A leucine on a strand near the target's amino terminus lay where the two chains of the starting antibody Fv converged. The target was a DUF1254 domain-containing protein from the Terrabacteria group. All structures and binding effects described here were computed, and none was measured.

Target sequence: MLYIDSLLNLSKGAQVLHVPDMAGRYYSVQFTDPWDGTNFAYVGKRTTGTRTGGYLMSGPGWKRAGAQGITQIASPHNSVLVIGRAFVESDSDLSTAYGLAKQIQVTPLSRWQSGH

Starting Fv: VH: QVQLVESGGGVVRPGRSLRLSCAASGFTGSNRPTNWVRQAPGKGLEWVAYIGLIGLGIYYRDSVKGRFTISRDDSKNTLYLQMNSLRTEDTAVYYCARKIYQDLPDDQLYFSFFVWGLGTTVTVSS VL: DIVMTQSPLSLSVTPGEPASISCRSSQSLLSYQGGAYLDWYLQKPGHSPQLLIYLGSNRFSGVPDRFSGSGSGTEYTLKISRVEAEDVGVYYCMQNLQPLVTFGQGTKLEIK

Computed backbone of the complex, before any changes:
Amino acid sequence: MLYIDSLLNLSKGAQVLHVPDMAGRYYSVQFTDPWDGTNFAYVGKRTTGTRTGGYLMSGPGWKRAGAQGITQIASPHNSVLVIGRAFVESDSDLSTAYGLAKQIQVTPLSRWQSGH
Amino acid sequence: QVQLVESGGGVVRPGRSLRLSCAASGFTGSNRPTNWVRQAPGKGLEWVAYIGLIGLGIYYRDSVKGRFTISRDDSKNTLYLQMNSLRTEDTAVYYCARKIYQDLPDDQLYFSFFVWGLGTTVTVSS
Amino acid sequence: DIVMTQSPLSLSVTPGEPASISCRSSQSLLSYQGGAYLDWYLQKPGHSPQLLIYLGSNRFSGVPDRFSGSGSGTEYTLKISRVEAEDVGVYYCMQNLQPLVTFGQGTKLEIK
């Protein structure tokens, strides 16, 4: 299992999690309140599927504007711990799995909109 | 076997700069180094800086904010700490650390732990 | 920040005798999902820290069963049932509930 983690700050605006086409590979992205350990959302094969997607992470008080066509993940706090997991079948699969996992990226909403 | 090796330590006068590097050799499982922790002579462990593996999650202890910059180069599997305006109280062994995660049988439970580098010594003296 | 407080800060033990180290946190380390996010590390002389106990009471792989952890909430204990010469070093508790970890002051264990 490959792990990707980041403690994100939403106080300066919403951020978009981009997931590449995972090609049927098991993966998950867990969204956790970093202060009490509550897991408040999930993205992945068992929830949203393995197709490419964008997921808007928003903090308290975010108003629903300009977020058309994007699934919203409302965080209870401006700090959010993101823990990503991607399945690795064997040592020979590691390079492929890592290449996909590196494409899981977080981008400020303003930059996401200008590049899409 | 994955090993973390720090480099770039040395002896410098106050106000000078150093850049620390942390290289991961024998890389498996994609768990890249994410933390710097330091230990002053005869003192305990002190967290210094964190950089997340995705996005812009960068955090520092208050005493180093504005002077230190954590960064990474994913193409080299290397973590960096740029230390500017060094002070005598920054004298320490600096460790990089990789956080490893393990899922427990309950899908909602996990634990994590650090795998530590060998350390590099920074001495700031007049 | 979560403040971690260890006691004692120094411990001198006759080989074969038990040792006990306490750790207190400024807030509960119980996660909402369950589990006490308190880890114990040993730093042997001249070495980097190594994990002993995770989630309050679980021995890490390869750690001898003479080491045990207990506690919950804000109070935790590391016990060594029979101290051996190889156990010399500095013991740290660390909170791992929040991603920005904090350490206790350390407890130096020496052999009498």

Antibody residues carry the prefix H: (heavy) or L: (light), and target residues, such as that leucine, L7, carry none. Numbering is sequential along each chain and follows no antibody scheme. Each variant was made from and compared with the incumbent, the best design up to that point.

H:S30V, in CDR-H1, left predicted binding about the same. Serine had rested against L2, and valine kept that contact while also reaching the helix residue Y98. The added contact brought no clear benefit, and the starting design remained the incumbent.

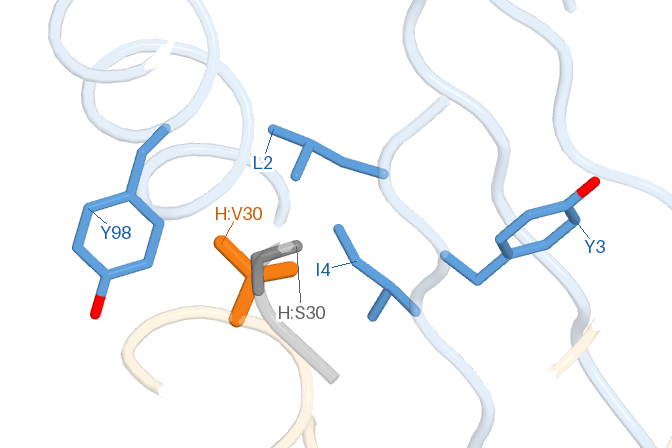
H:S30V, with the old side chain in gray, the new one in orange and target residues L2, Y3, I4 and Y98 in blue. Here and below, any dashes link polar atoms that lie close in one sampled model; the discussion ignores those that don't recur across predictions.

H:T28Y/H:S30Y came out ahead in the prediction and became the incumbent. H:T28 had grazed L94, and its replacement found no lasting partner, while position 30 exchanged L2 for the helix residues L94 and Y98. In CDR-H2, H:I54 gained contact with Q105, and the H:G55 backbone hydrogen-bonded to it. An aromatic ring covering the helix is a plausible explanation, although neither edit was tested alone.

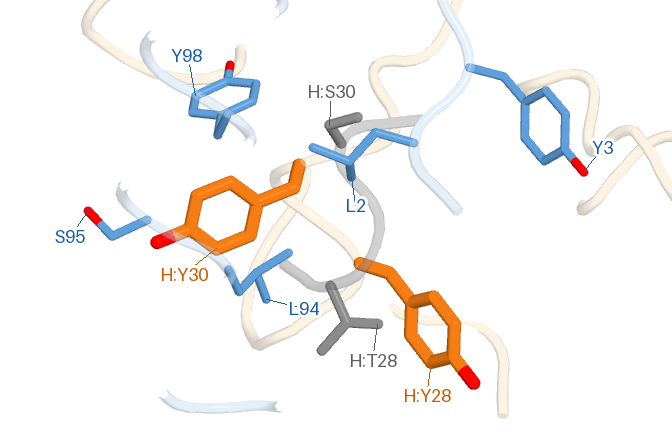
H:T28Y/H:S30Y with target residues L2, Y3, L94, S95 and Y98.

H:I54Y was predicted to destabilize the complex greatly. Isoleucine had nestled among I4, S6, Q105 and V106, with its backbone hydrogen-bonded to S6. Tyrosine instead lay against A101 and K102 and bonded to their backbone, while the H:G55 bond to Q105 and the H:Y110 contact with I83 disappeared. The ring was probably too large for the space between the strands.

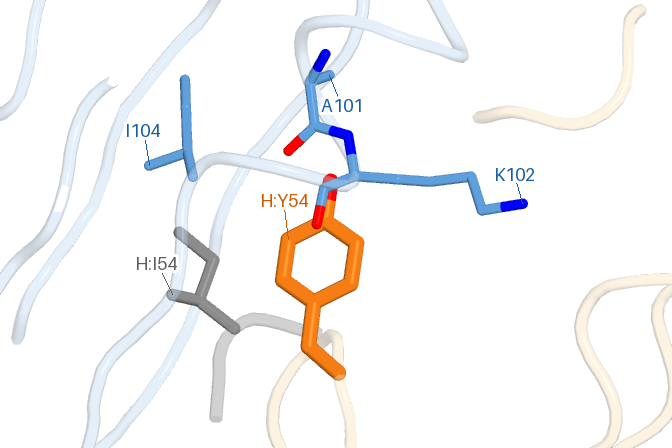
H:I54Y with target residues A101, K102 and I104.

In CDR-H3, H:Y110S came out behind in the prediction. Tyrosine had leaned on the strand residue I83, whereas serine only brushed R85. The short polar side chain presumably left hydrophobic surface uncovered.

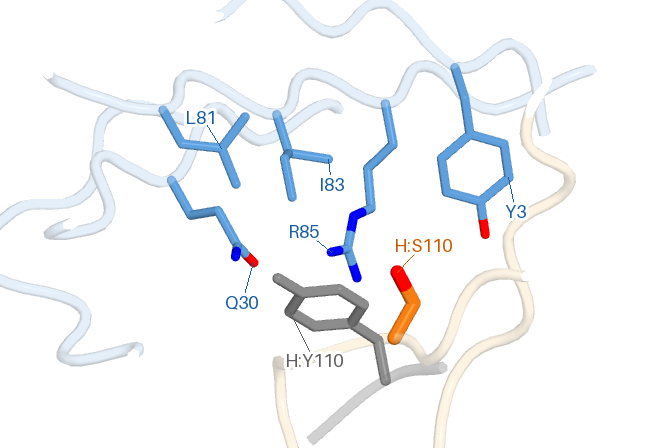
H:Y110S with target residues Y3, Q30, L81, I83 and R85.

H:D103I, in the same loop, was predicted to impair binding severely. Aspartate had lain against R85 and formed a salt bridge with it, which isoleucine cannot do. The variant could not be placed reliably on the target, so the lost charge pairing is an inferred cause.

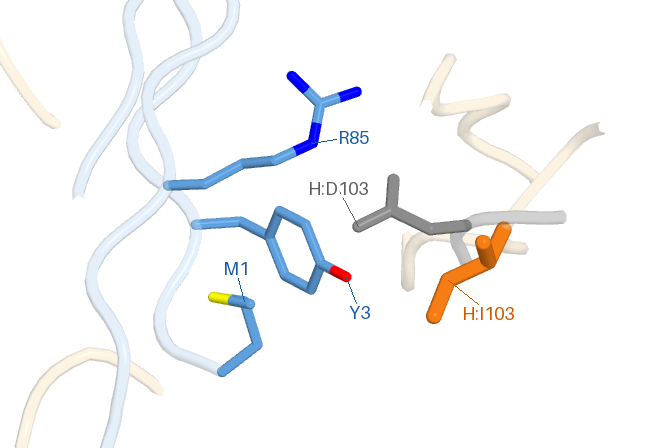
H:D103I with target residues M1, Y3 and R85.

With L:Q98V, in CDR-L3, the design fell behind in the prediction. Glutamine had lain along W35 in a target loop, and the shorter, branched valine met P34 instead. Farther away, H:Y30 traded Y98 for L2, H:L56 reached P108, H:I54 lost its packing against S6, and H:G55 lost its bond to Q105. The cost may therefore have been spread across the interface.

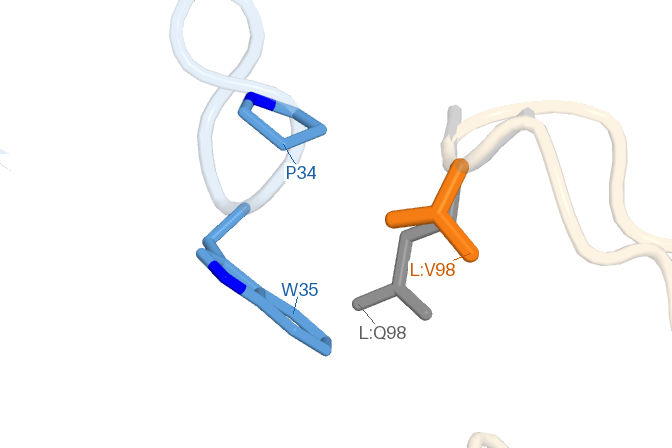
L:Q98V beside target residues P34 and W35.

L:P99S/L:L100H was predicted to be strongly destabilizing. Proline had fitted against L7, P34 and L81, but serine retained only L7, and histidine did not maintain the leucine's contact with L7. H:Y30 gained L2, while H:I54 and H:G55 let go of Q105 and H:Y59 lost its hydrogen bond to the L7 backbone. Polar side chains seemed ill suited to this hydrophobic patch, though the two effects could not be separated.

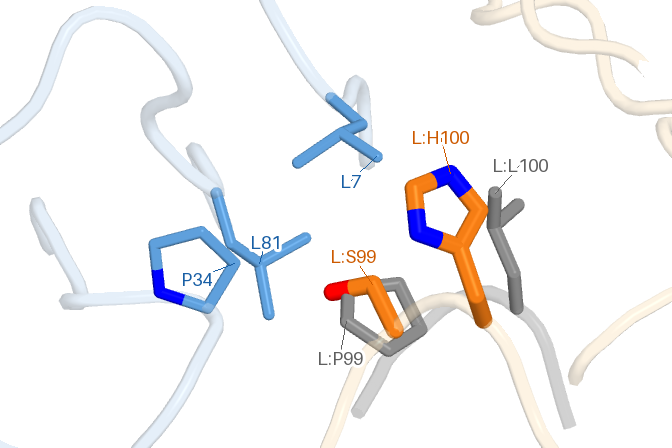
L:P99S/L:L100H with target residues L7, P34 and L81.

H:F27L/L:L100V came out far behind in the prediction. In CDR-H1, leucine failed to keep the phenylalanine's hold on L94, and in CDR-L3, valine scarcely reached L7. The hydrogen bonds from H:G55 to Q105 and from H:Y59 to L7 were also lost. Shrinking both hydrophobic side chains may have loosened the fit, with the share of each unknown.

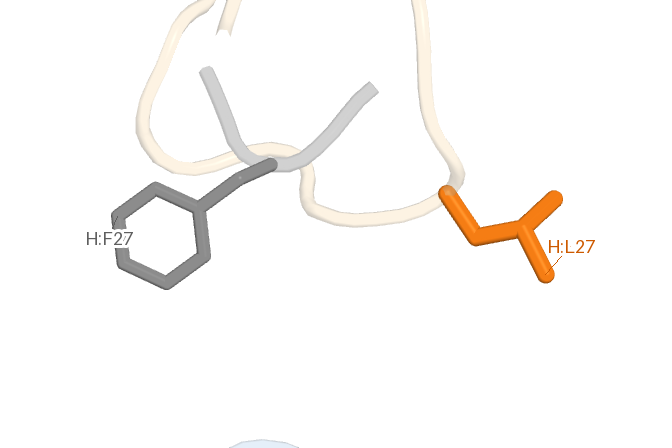
H:F27L, with no target residue near enough to be drawn.

H:Y50V, in CDR-H2, was predicted to impair binding greatly. Tyrosine had contacted S6 and L7 and hydrogen-bonded to the L7 backbone. No dependable binding arrangement emerged for the variant, possibly because valine has neither the reach nor the hydroxyl needed to engage this strand.

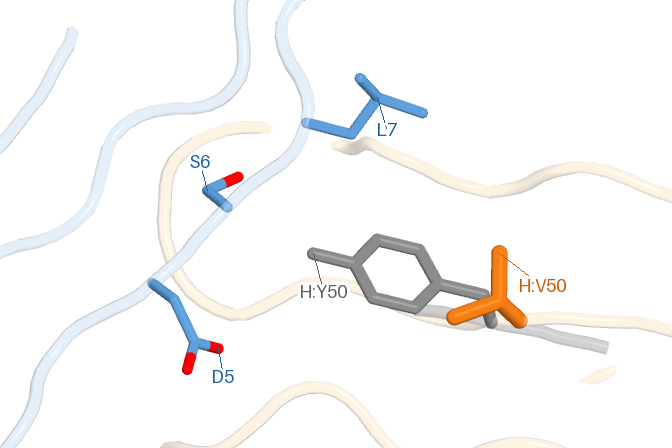
H:Y50V with target residues D5, S6 and L7.

H:G57S, also in CDR-H2, was predicted to stabilize the complex, and it joined the two CDR-H1 tyrosines in the incumbent. Glycine had only skimmed S6 and L7, whereas serine hydrogen-bonded to S6 and to the L7 backbone. A small hydroxyl-bearing side chain apparently reached these polar groups without crowding its neighbors.

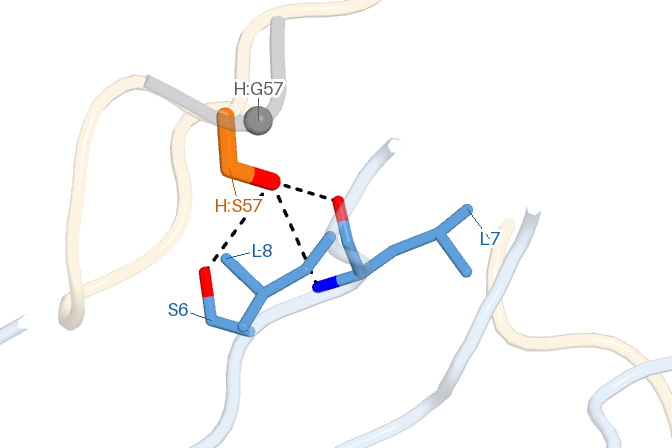
H:G57S with target residues S6, L7 and L8.

H:R32W, in CDR-H1, came out behind the new incumbent in the prediction. Arginine and tryptophan both rested against Y98, so the contacts did not explain the difference.

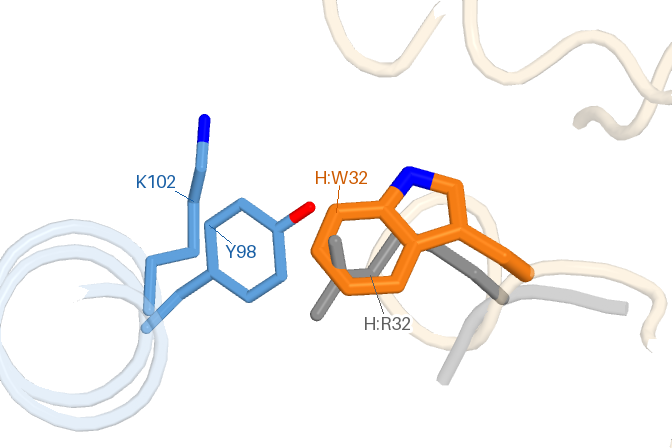
H:R32W beside target residues Y98 and K102.

H:D103E was predicted to impair binding. Glutamate preserved the salt bridge with R85 but lacked the hydrogen bond that aspartate made to Y3 in the incumbent, and H:S57 lost its bond to S6. Taken with the larger penalty for isoleucine, this suggested that both the charge and the length of the side chain mattered.

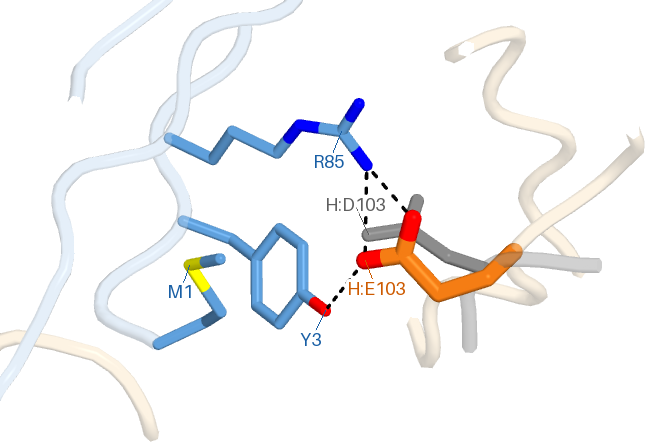
H:D103E with target residues M1, Y3 and R85.

For H:G29V/H:Y101L, the prediction was a greatly destabilized complex. H:G29 had made only glancing contact with Y98, while H:Y101, in CDR-H3, had covered Y3, D5 and I83 and hydrogen-bonded to D5. The variant yielded no trustworthy model of the complex. Leucine cannot supply that bond, and valine may have strained a loop shaped around glycine, so either edit could have been responsible.

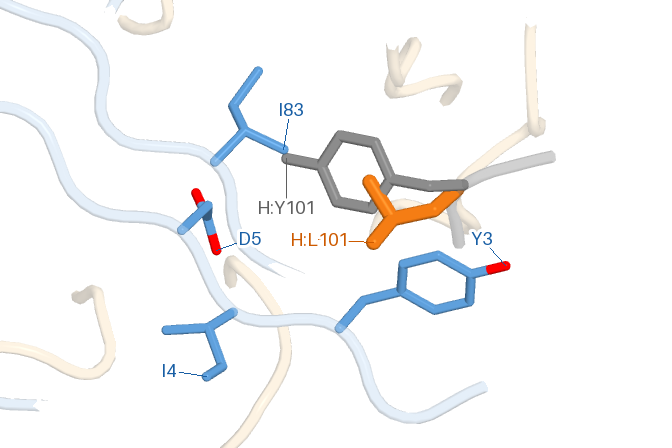
H:Y101L with target residues Y3, I4, D5 and I83.

H:Y50N landed far behind in the prediction. The incumbent's tyrosine touched L7 and bonded to both D5 and the L7 backbone, but asparagine held no persistent contact. The backbone bonds from H:L53 to D5 and from H:I54 to S6 vanished, as did the H:I54 contact with V106. New contacts of H:N31 and H:L53 with Y98, and of H:P33 with D5, did not compensate. Together with the valine result, this implied that the long aromatic side chain helped seat CDR-H2 on the strand.

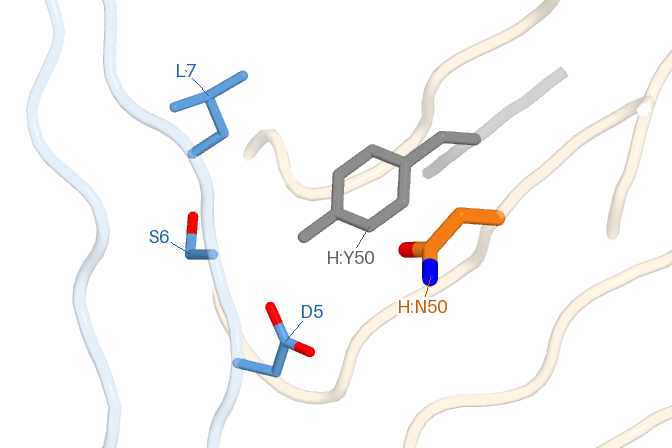
H:Y50N with target residues D5, S6 and L7.

H:Y59F/H:Y110W was predicted to impair binding sharply. In CDR-H2, phenylalanine still touched L7 but, lacking the hydroxyl, made no bond to its backbone. Tryptophan kept the contact with I83, while H:I54 gained D5 and H:S57 lost its bond to S6. The missing hydrogen bonds were a plausible cause, but a cost from the bulkier tryptophan could not be excluded.

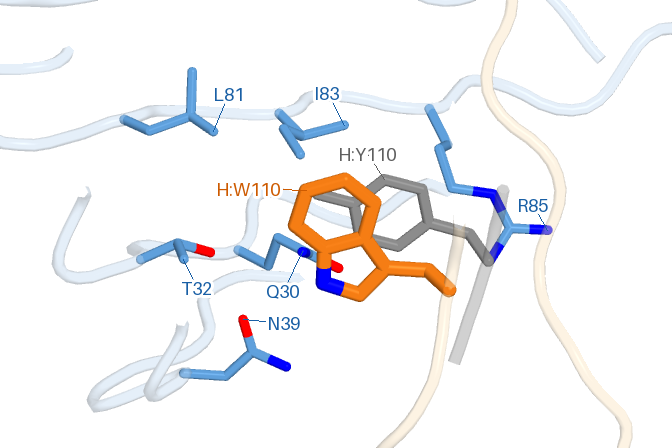
H:Y110W with target residues Q30, T32, N39, L81, I83 and R85.

H:G52R/H:Y59A, both in CDR-H2, came out far behind in the prediction. Glycine had sat just within reach of D5 and S6, and tyrosine had supplied packing and a hydrogen bond at L7. The variant's position on the target was left uncertain. Arginine may have crowded the strand, and alanine could not replace the ring or its hydroxyl, but neither effect was isolated.

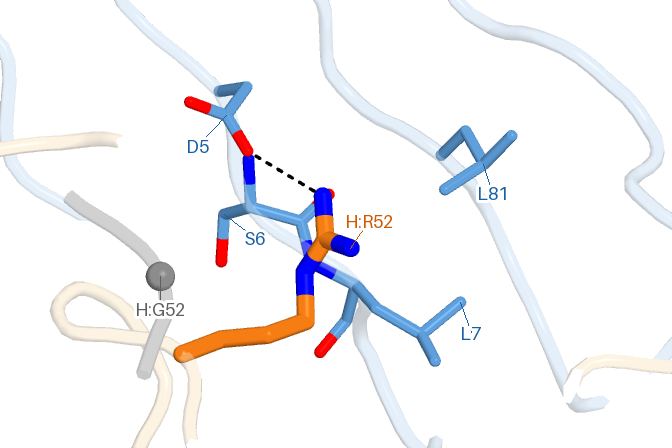
H:G52R with target residues D5, S6, L7 and L81.

The best design overall carried H:T28Y/H:S30Y/H:G57S. It came out far ahead of the starting Fv in the prediction, and its interface was modelled with confidence.

Final Fv: VH: QVQLVESGGGVVRPGRSLRLSCAASGFYGYNRPTNWVRQAPGKGLEWVAYIGLIGLSIYYRDSVKGRFTISRDDSKNTLYLQMNSLRTEDTAVYYCARKIYQDLPDDQLYFSFFVWGLGTTVTVSS VL: DIVMTQSPLSLSVTPGEPASISCRSSQSLLSYQGGAYLDWYLQKPGHSPQLLIYLGSNRFSGVPDRFSGSGSGTEYTLKISRVEAEDVGVYYCMQNLQPLVTFGQGTKLEIK

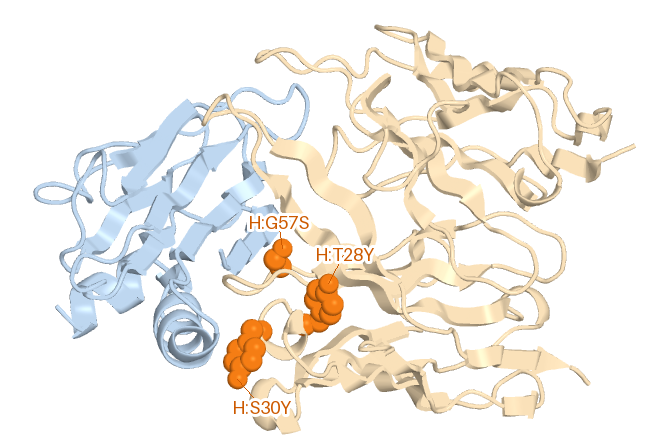
The whole final complex, with the target in pale blue, the binder in pale orange and the side chains that differ from the start as orange spheres.

Against this target, the predictions favored a binder that followed the strand from Y3 to L7 with both hydrogen bonds and close packing. That meant tyrosines at H:50, H:59 and H:101 to reach D5 or the L7 backbone, a small hydroxyl at H:57, and isoleucine at H:54, with the backbones of H:L53 and H:I54 bonded to the strand. Around this core, they favored a short acid at H:103 for R85 and Y3, tyrosine at H:110 over I83, glutamine at L:98 along W35, and nonpolar residues at L:99 and L:100 beside L7. The helix bearing L94 and Y98 was best served by aromatic rings at H:27 and H:30, with arginine retained at H:32. The preferences at H:27, H:30, H:59, H:101, L:99 and L:100 rested on paired edits and were less certain.

The predictions argued against adding bulk at H:54 and possibly H:52, shortening H:Y50 or H:Y110, neutralizing or lengthening H:D103, and trimming the hydrophobic side chains around L7 or making them polar. They favored keeping that core intact and adding contacts from lightly engaged positions beside it.